Tuning a nanobody against thioredoxin domain-containing protein 17

The target is thioredoxin domain-containing protein 17 from Parasitengona, a group of mites; the sequence used here may be a single domain of it. The nanobody's site lies near the C-terminal end, where a strand, helical segments and adjoining loops present a mix of hydrophobic and acidic side chains.

Target sequence: MNEITVNSCSELNETLQQKKNEFRKIFILFTGSKDSEGNSWCPDCVKAEPVVKKTITKYSDQPSSLFVTAFVGARDVWKSAENAFRTSKDYRVRCVPTILKYGTSLRLEENQCADESLLEMLLEEE

Starting nanobody: QVQLVESGGGSVQAGGSLRLSCAASGYTSSIIMMGWFRQAPGKEREGVAALFVGSGKTYYADSVKGRFTVSLDNAKNTVYLQMNSLKPEDTALYYCAAVNRLIHFLRSLEKIDYWGQGTQVTVSA

Backbone model:
């Protein structure tokens, strides 16, 4: 499947507006931003990353699917109640990591994002 | 809130067949998965079969694979369990179950959102 990375809620919104008619299925991973050394402040995000990468590679032959990685900010930015990903009515992100199927109520949260079988179920559901 | 009503239970000889039904009503558009659990006397409730309401993709416990078939009625949120080649060890109270989120349905008893009252299946030798 196709992959895109975005670093803000406004960038995510613009990307989805451009891509929503191009792809049949769009998935969004909301994850903690990394520091200048590449380190994540989010332990659950660190645990999920290798499992997510491995799992989406199994679906590399799906040109109608898009996987977007959205970095939600540094820890203090994310913990703000005014973080745009938290206040957005479209995403309603409560925790990281979160993976949702855009336009549906289907999502995985926290430790679920490190569960390969649940990830496969999410990616395969029509 | 969702209500689940099972029917179709009864008594049958070993080798026989039964079809269970589960009608869902209320806010059924929120249901993501539906399926069946069973509980034999003195045993823990266990997952039997499940499906995704959207795609119809099915899942089965190893003990019932090839004998039981779970399906969805296209008209309205009614799930069936066709039970063939029944054995005495299939004797149990069968419960319909539904969830509003993606889970490992058959092994996540504690995460089920809605339960039916159950319908008895008795298989005699």
């Amino acid at each position: 499947m196709n992959e895109i990375t975005v670093n803000s809620c406004s960038e995510l919104n613009e990307t989805l507006q451009q891509k929503k008619n191009e792809f049949r299925k769009i998935f969004i991973l909301f994850t903690g931003s990394k520091d200048s050394e590449g380190n994540s402040w989010c332990p659950d995000c660190v645990k999920a990353e290798p499992v997510v990468k491995k799992t989406i590679t199994k679906y590399s032959d799906q040109p109608s699917s898009l996987f977007v990685t959205a970095f939600v900010g540094a820890r203090d930015v994310w913990k703000s109640a005014e973080n745009a990903f938290r206040t957005s009515k479209d995403y309603r992100v409560r925790c990281v990591p979160t993976i949702l199927k855009y336009g549906t109520s289907l999502r995985l949260e926290e430790n679920q994002c490190a569960d390969e079988s649940l990830l496969e179920m999410l990616l395969e559901e029509e | 809130q969702v209500q689940l009503v099972e029917s179709g239970g009864g008594s049958v000889q070993a080798g026989g067949s039964l079809r269970l039904s589960c009608a869902a009503s209320g806010y059924t558009s929120s249901i993501i998965m539906m399926g069946w659990f069973r509980q034999a006397p003195g045993k823990e409730r266990e997952g039997v079969a499940a499906l995704f309401v959207g795609s119809g993709k099915t899942y089965y416990a190893d003990s019932v694979k090839g004998r039981f078939t779970v399906s969805l009625d296209n008209a309205k949120n009614t799930v069936y369990l066709q039970m063939n080649s029944l054995k005495p060890e299939d004797t149990a109270l069968y419960y319909c179950a539904a969830v509003n989120r993606l889970i490992h349905f058959l092994r996540s008893l504690e995460k089920i959102d809605y339960w039916g009252q159950g319908t008895q299946v008795t298989v005699s030798a």

All structures and outcomes here are computed rather than measured, with each effect judged by comparing predicted interfaces. Residues are numbered sequentially along each chain, not by an antibody scheme.

In the starting model, the binder's I32 in CDR1 rests on target L106. Binder M33, F52 and Y59 gather around target M121, while S55 and K57 in CDR2 reach the target's E125 and E124, respectively. From CDR3, L102 and H104 meet the region around target L118. This nanobody is the initial running best, and each design makes one replacement in whichever sequence holds that place.

The first design, L102T, is predicted to bind far more weakly. The binder's leucine sits against a hydrophobic patch formed by target L108, L118, M121 and L122. With threonine, the nanobody cannot be placed reliably, perhaps because a shorter, partly polar side chain covers that patch poorly.

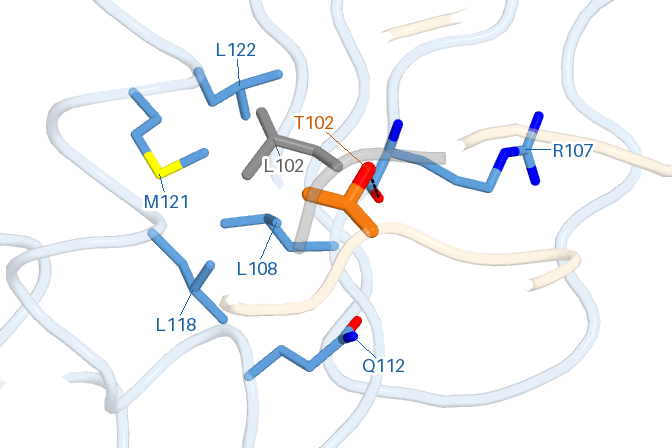
L102T, with the old side chain in gray, the new one in orange, and target residues including L108, L118, M121 and L122 in blue. Throughout, dashed lines are the polar contacts of just the one model drawn; the text follows the consensus of the predictions, so the two can differ.

With F52D in CDR2, predicted affinity is much lower. Phenylalanine lies against target M121 and E125, whereas the aspartate design has no dependable binding geometry. A likely difficulty is that it removes nonpolar surface beside the methionine and brings a negative charge toward the glutamate.

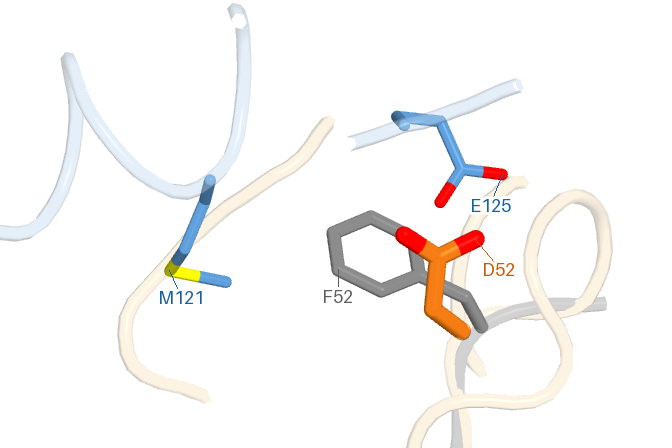
F52D laid onto the earlier design's pose, beside target M121 and E125.

H104K leaves predicted affinity about the same, so the running best stays. Histidine hydrogen-bonds to target D115 and touches D115, S117 and L118. Lysine forms a salt bridge with D115 and still touches L118, but gives up S117. The new charge pair may simply offset what the ring supplied.

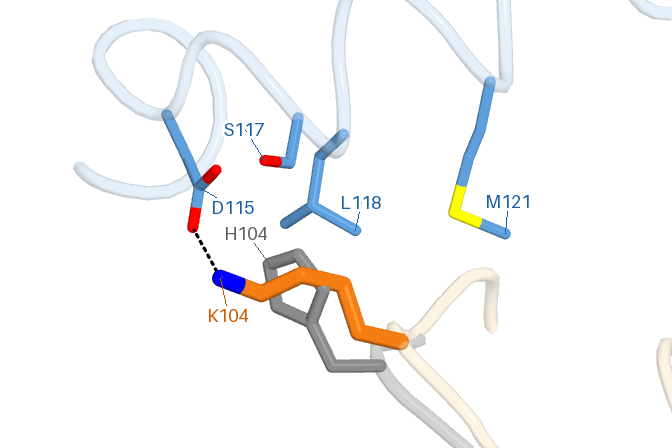
H104K with target D115, S117, L118 and M121.

L102E is predicted to impair binding severely. Leucine's fit against the target's leucines and M121 gives way to an uncertain arrangement. Burying a carboxylate among such groups is generally costly, because they cannot replace its hydrogen bonds to water.

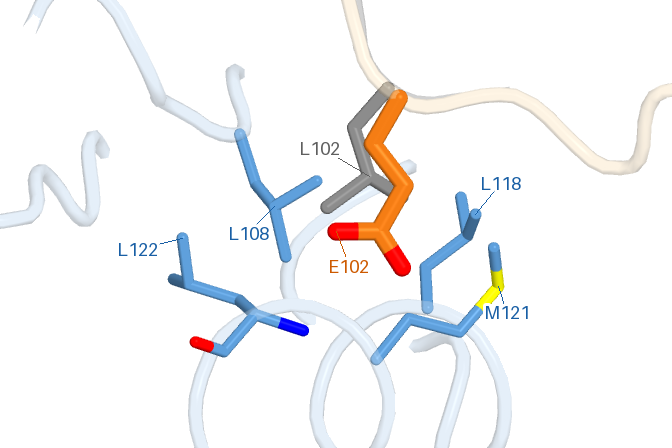
L102E superimposed on the earlier pose, with target L108, L118, M121 and L122.

In CDR1, I32F is predicted to be harmful. Isoleucine contacts target L106, and phenylalanine reaches S105 as well. These contacts do not explain the decline, but they show that touching more of the target need not make a better interface.

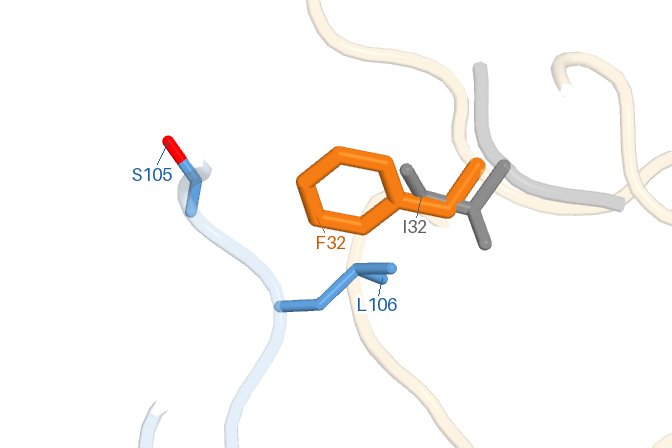
I32F next to target S105 and L106.

Predicted affinity falls sharply with L102V. Valine is hydrophobic like the leucine it replaces, yet the model no longer settles on a trustworthy complex. It is shorter and branches closer to the backbone, so it may fail to span the patch from target L108 to L122.

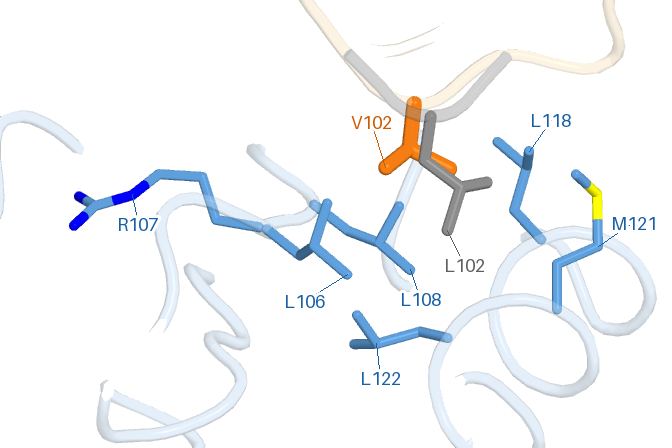
L102V among target residues including L108, L118, M121 and L122.

K57R is predicted to be harmless, but offers no clear gain and is not kept. Both lysine and arginine form a salt bridge with target E124. This suggests that either positive group can serve here, despite their different shapes.

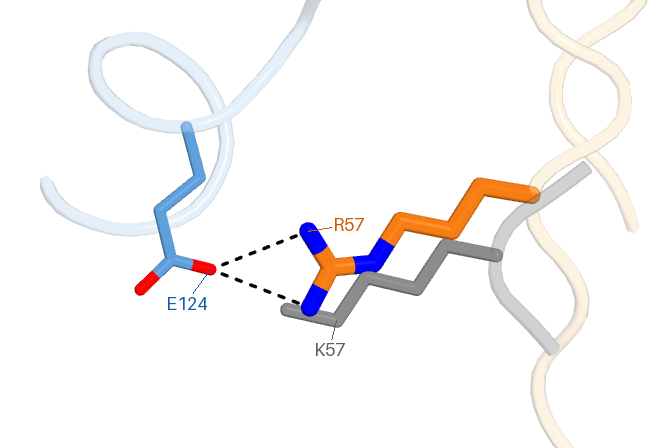
K57R and target E124.

The L102K design is expected to bind much more weakly. Leucine's hydrophobic contacts have no reliable counterpart in the new model. Although lysine has a long hydrocarbon stem, it ends in a charge, and this patch appears no more welcoming to a positive charge than to a negative one.

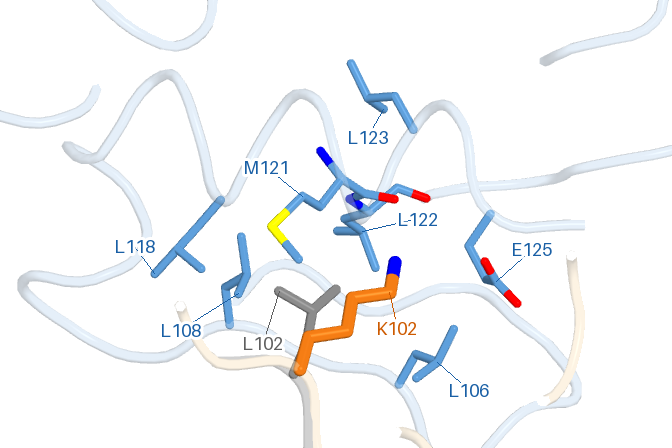
L102K laid onto the earlier pose, near target residues including L108, M121, L122 and E125.

F52E is predicted to be very harmful. The ring that lay on target M121 and E125 is gone, and the nanobody's placement becomes doubtful. Glutamate's extra length over aspartate brings no rescue, consistent with an acid being ill suited to these neighbors.

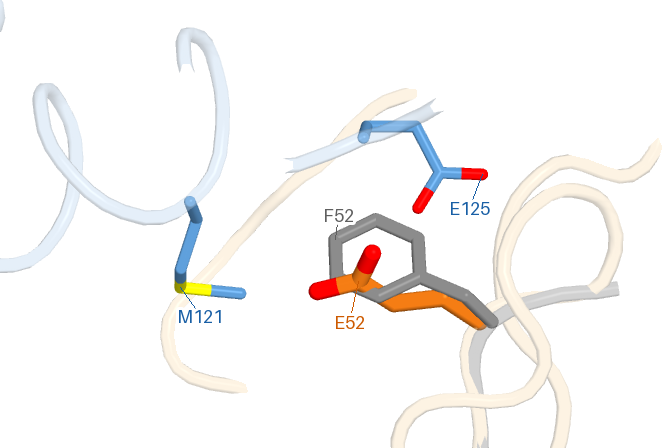
F52E overlaid on the earlier pose, with target M121 and E125.

With L102F, modelled binding is far weaker. Phenylalanine offers plenty of nonpolar surface for the patch that leucine occupies, but no convincing complex emerges. Taken with the smaller and the charged replacements, this suggests that the position depends on leucine's size and shape as well as its hydrophobicity.

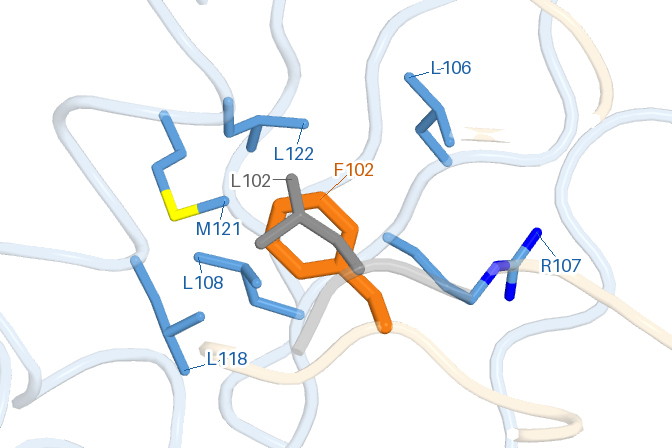
L102F amid target residues including L108, L118, M121 and L122.

H104N is predicted to impair binding. Histidine engages target D115, S117 and L118, while the asparagine design is too uncertain in its placement for contacts to be assigned. Asparagine can also form hydrogen bonds, so the cause is unclear.

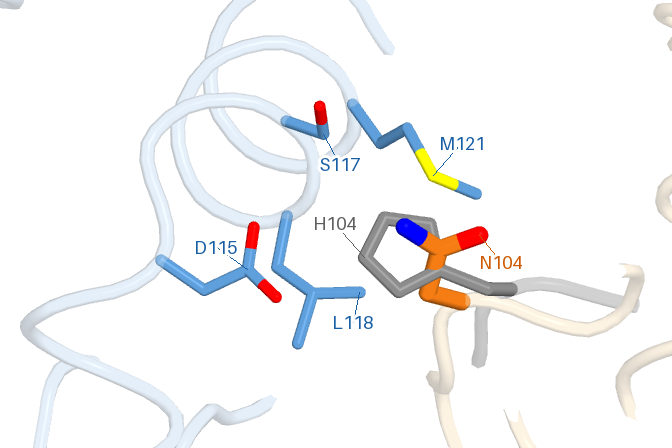
H104N beside target D115, S117, L118 and M121.

I32V makes little difference to predicted affinity. Valine keeps isoleucine's contact with target L106, so the extra carbon seems dispensable. The starting nanobody remains the running best.

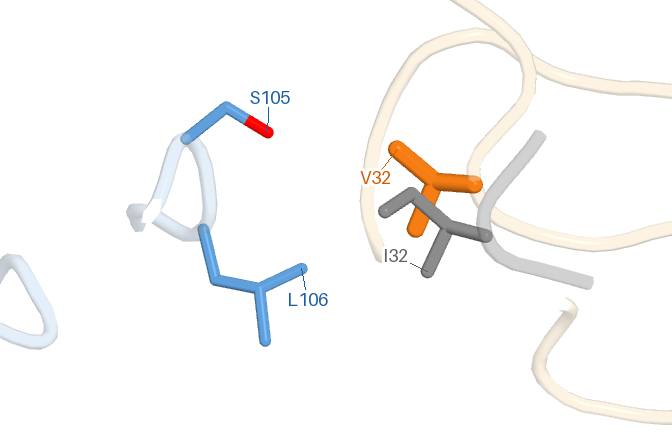
I32V with target S105 and L106.

The F52L design is predicted to bind more tightly and becomes the running best. Leucine keeps phenylalanine's contact with target M121 but not with E125. Elsewhere, binder L102 loses touch with target L118, and binder H104 no longer rests on target S117. Lost contacts do not account for a gain; one possibility is that a smaller nonpolar side chain lets CDR2 sit more comfortably.

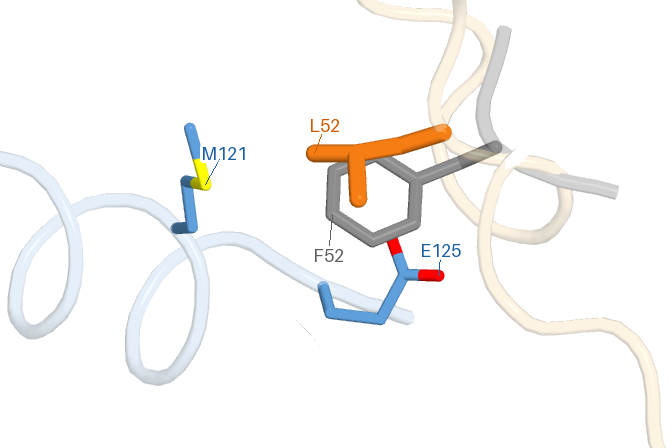
F52L near target M121 and E125.

Building on that design, L52I is predicted to improve binding further and is carried forward. Isoleucine lies against target E125 instead of M121. Binder H104 regains its contact with target S117 and adds a hydrogen bond to it, while binder S55 loses its backbone hydrogen bond to E125. Leucine and isoleucine are isomers, so the benefit plausibly comes from branching, which may shift how the whole interface sits.

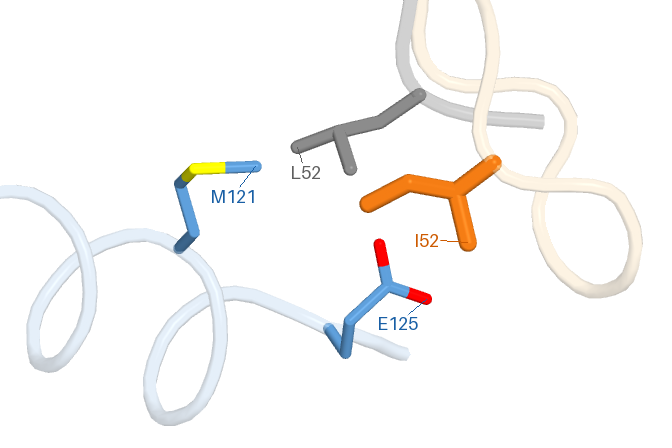
L52I near target M121 and E125.

S55L lowers predicted affinity relative to this running best and is dropped. Serine's hydrogen bond to target E125 is exchanged for a nonpolar contact with target L106. Binder M33 gains contact with target M121, but binder I52 parts from E125 and binder H104 loses its hydrogen bond to target S117. The added hydrophobic contact apparently does not repay these losses.

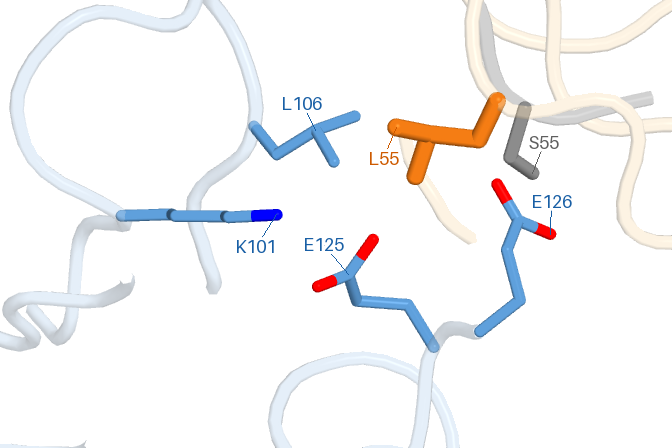
S55L with target K101, L106, E125 and E126.

H104N, now made in the design carrying I52, is predicted to be roughly neutral, and the running best keeps histidine. Asparagine preserves the hydrogen bonds to target D115 and S117 and the contact with L118, though it no longer packs against D115 and S117. Binder M33 also picks up target M121. The same replacement is predicted to be harmful in the starting nanobody, so its effect seems to depend on the rest of the interface.

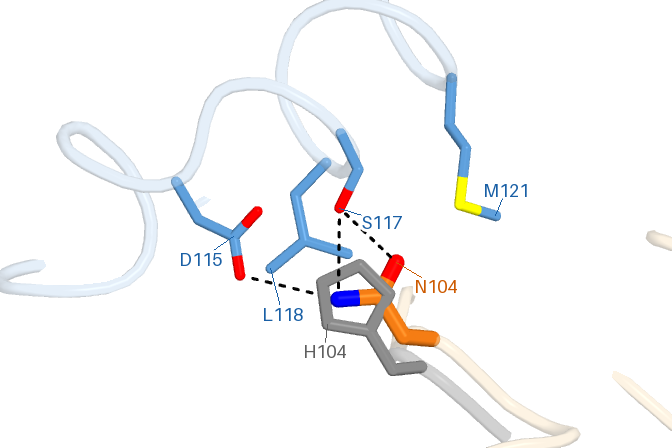
H104N in the I52 design, with target D115, S117, L118 and M121.

The best design overall differs from the start only by F52I, reached by way of leucine. It is predicted to bind far more tightly than the starting nanobody, although confidence in its modelled interface is moderate.

Final nanobody: QVQLVESGGGSVQAGGSLRLSCAASGYTSSIIMMGWFRQAPGKEREGVAALIVGSGKTYYADSVKGRFTVSLDNAKNTVYLQMNSLKPEDTALYYCAAVNRLIHFLRSLEKIDYWGQGTQVTVSA

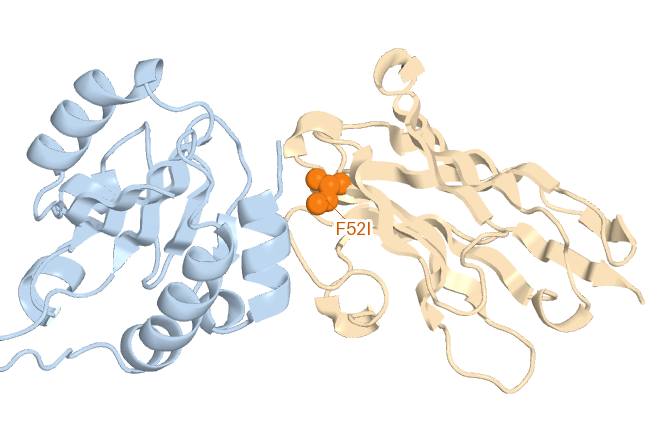
The final complex, with the target in pale blue, the binder in pale orange and the F52I side chain as orange spheres.

For this target, the predictions favor a well-fitted hydrophobic center bordered by polar partners for the acidic residues. Binder position 102 calls for leucine, which in the final model lies against target L108, M121 and L122 and makes a backbone hydrogen bond to Q112. The smaller, aromatic and charged alternatives tried there all fare much worse. At binder position 52, the predictions prefer a medium-sized aliphatic side chain, with isoleucine ahead of leucine and leucine ahead of phenylalanine, and they strongly disfavor acids.

Around that center, they favor serine over leucine at binder position 55 to hydrogen-bond with target E125, and accept lysine or arginine at 57 opposite target E124. Binder position 104 suits a polar partner for target D115: histidine serves throughout, lysine matches it in the starting design, and asparagine matches it alongside I52 but not F52. At binder position 32, isoleucine or valine suits target L106, and phenylalanine is best avoided. Binder Y59 also rests on target M121, but its preferences are untested.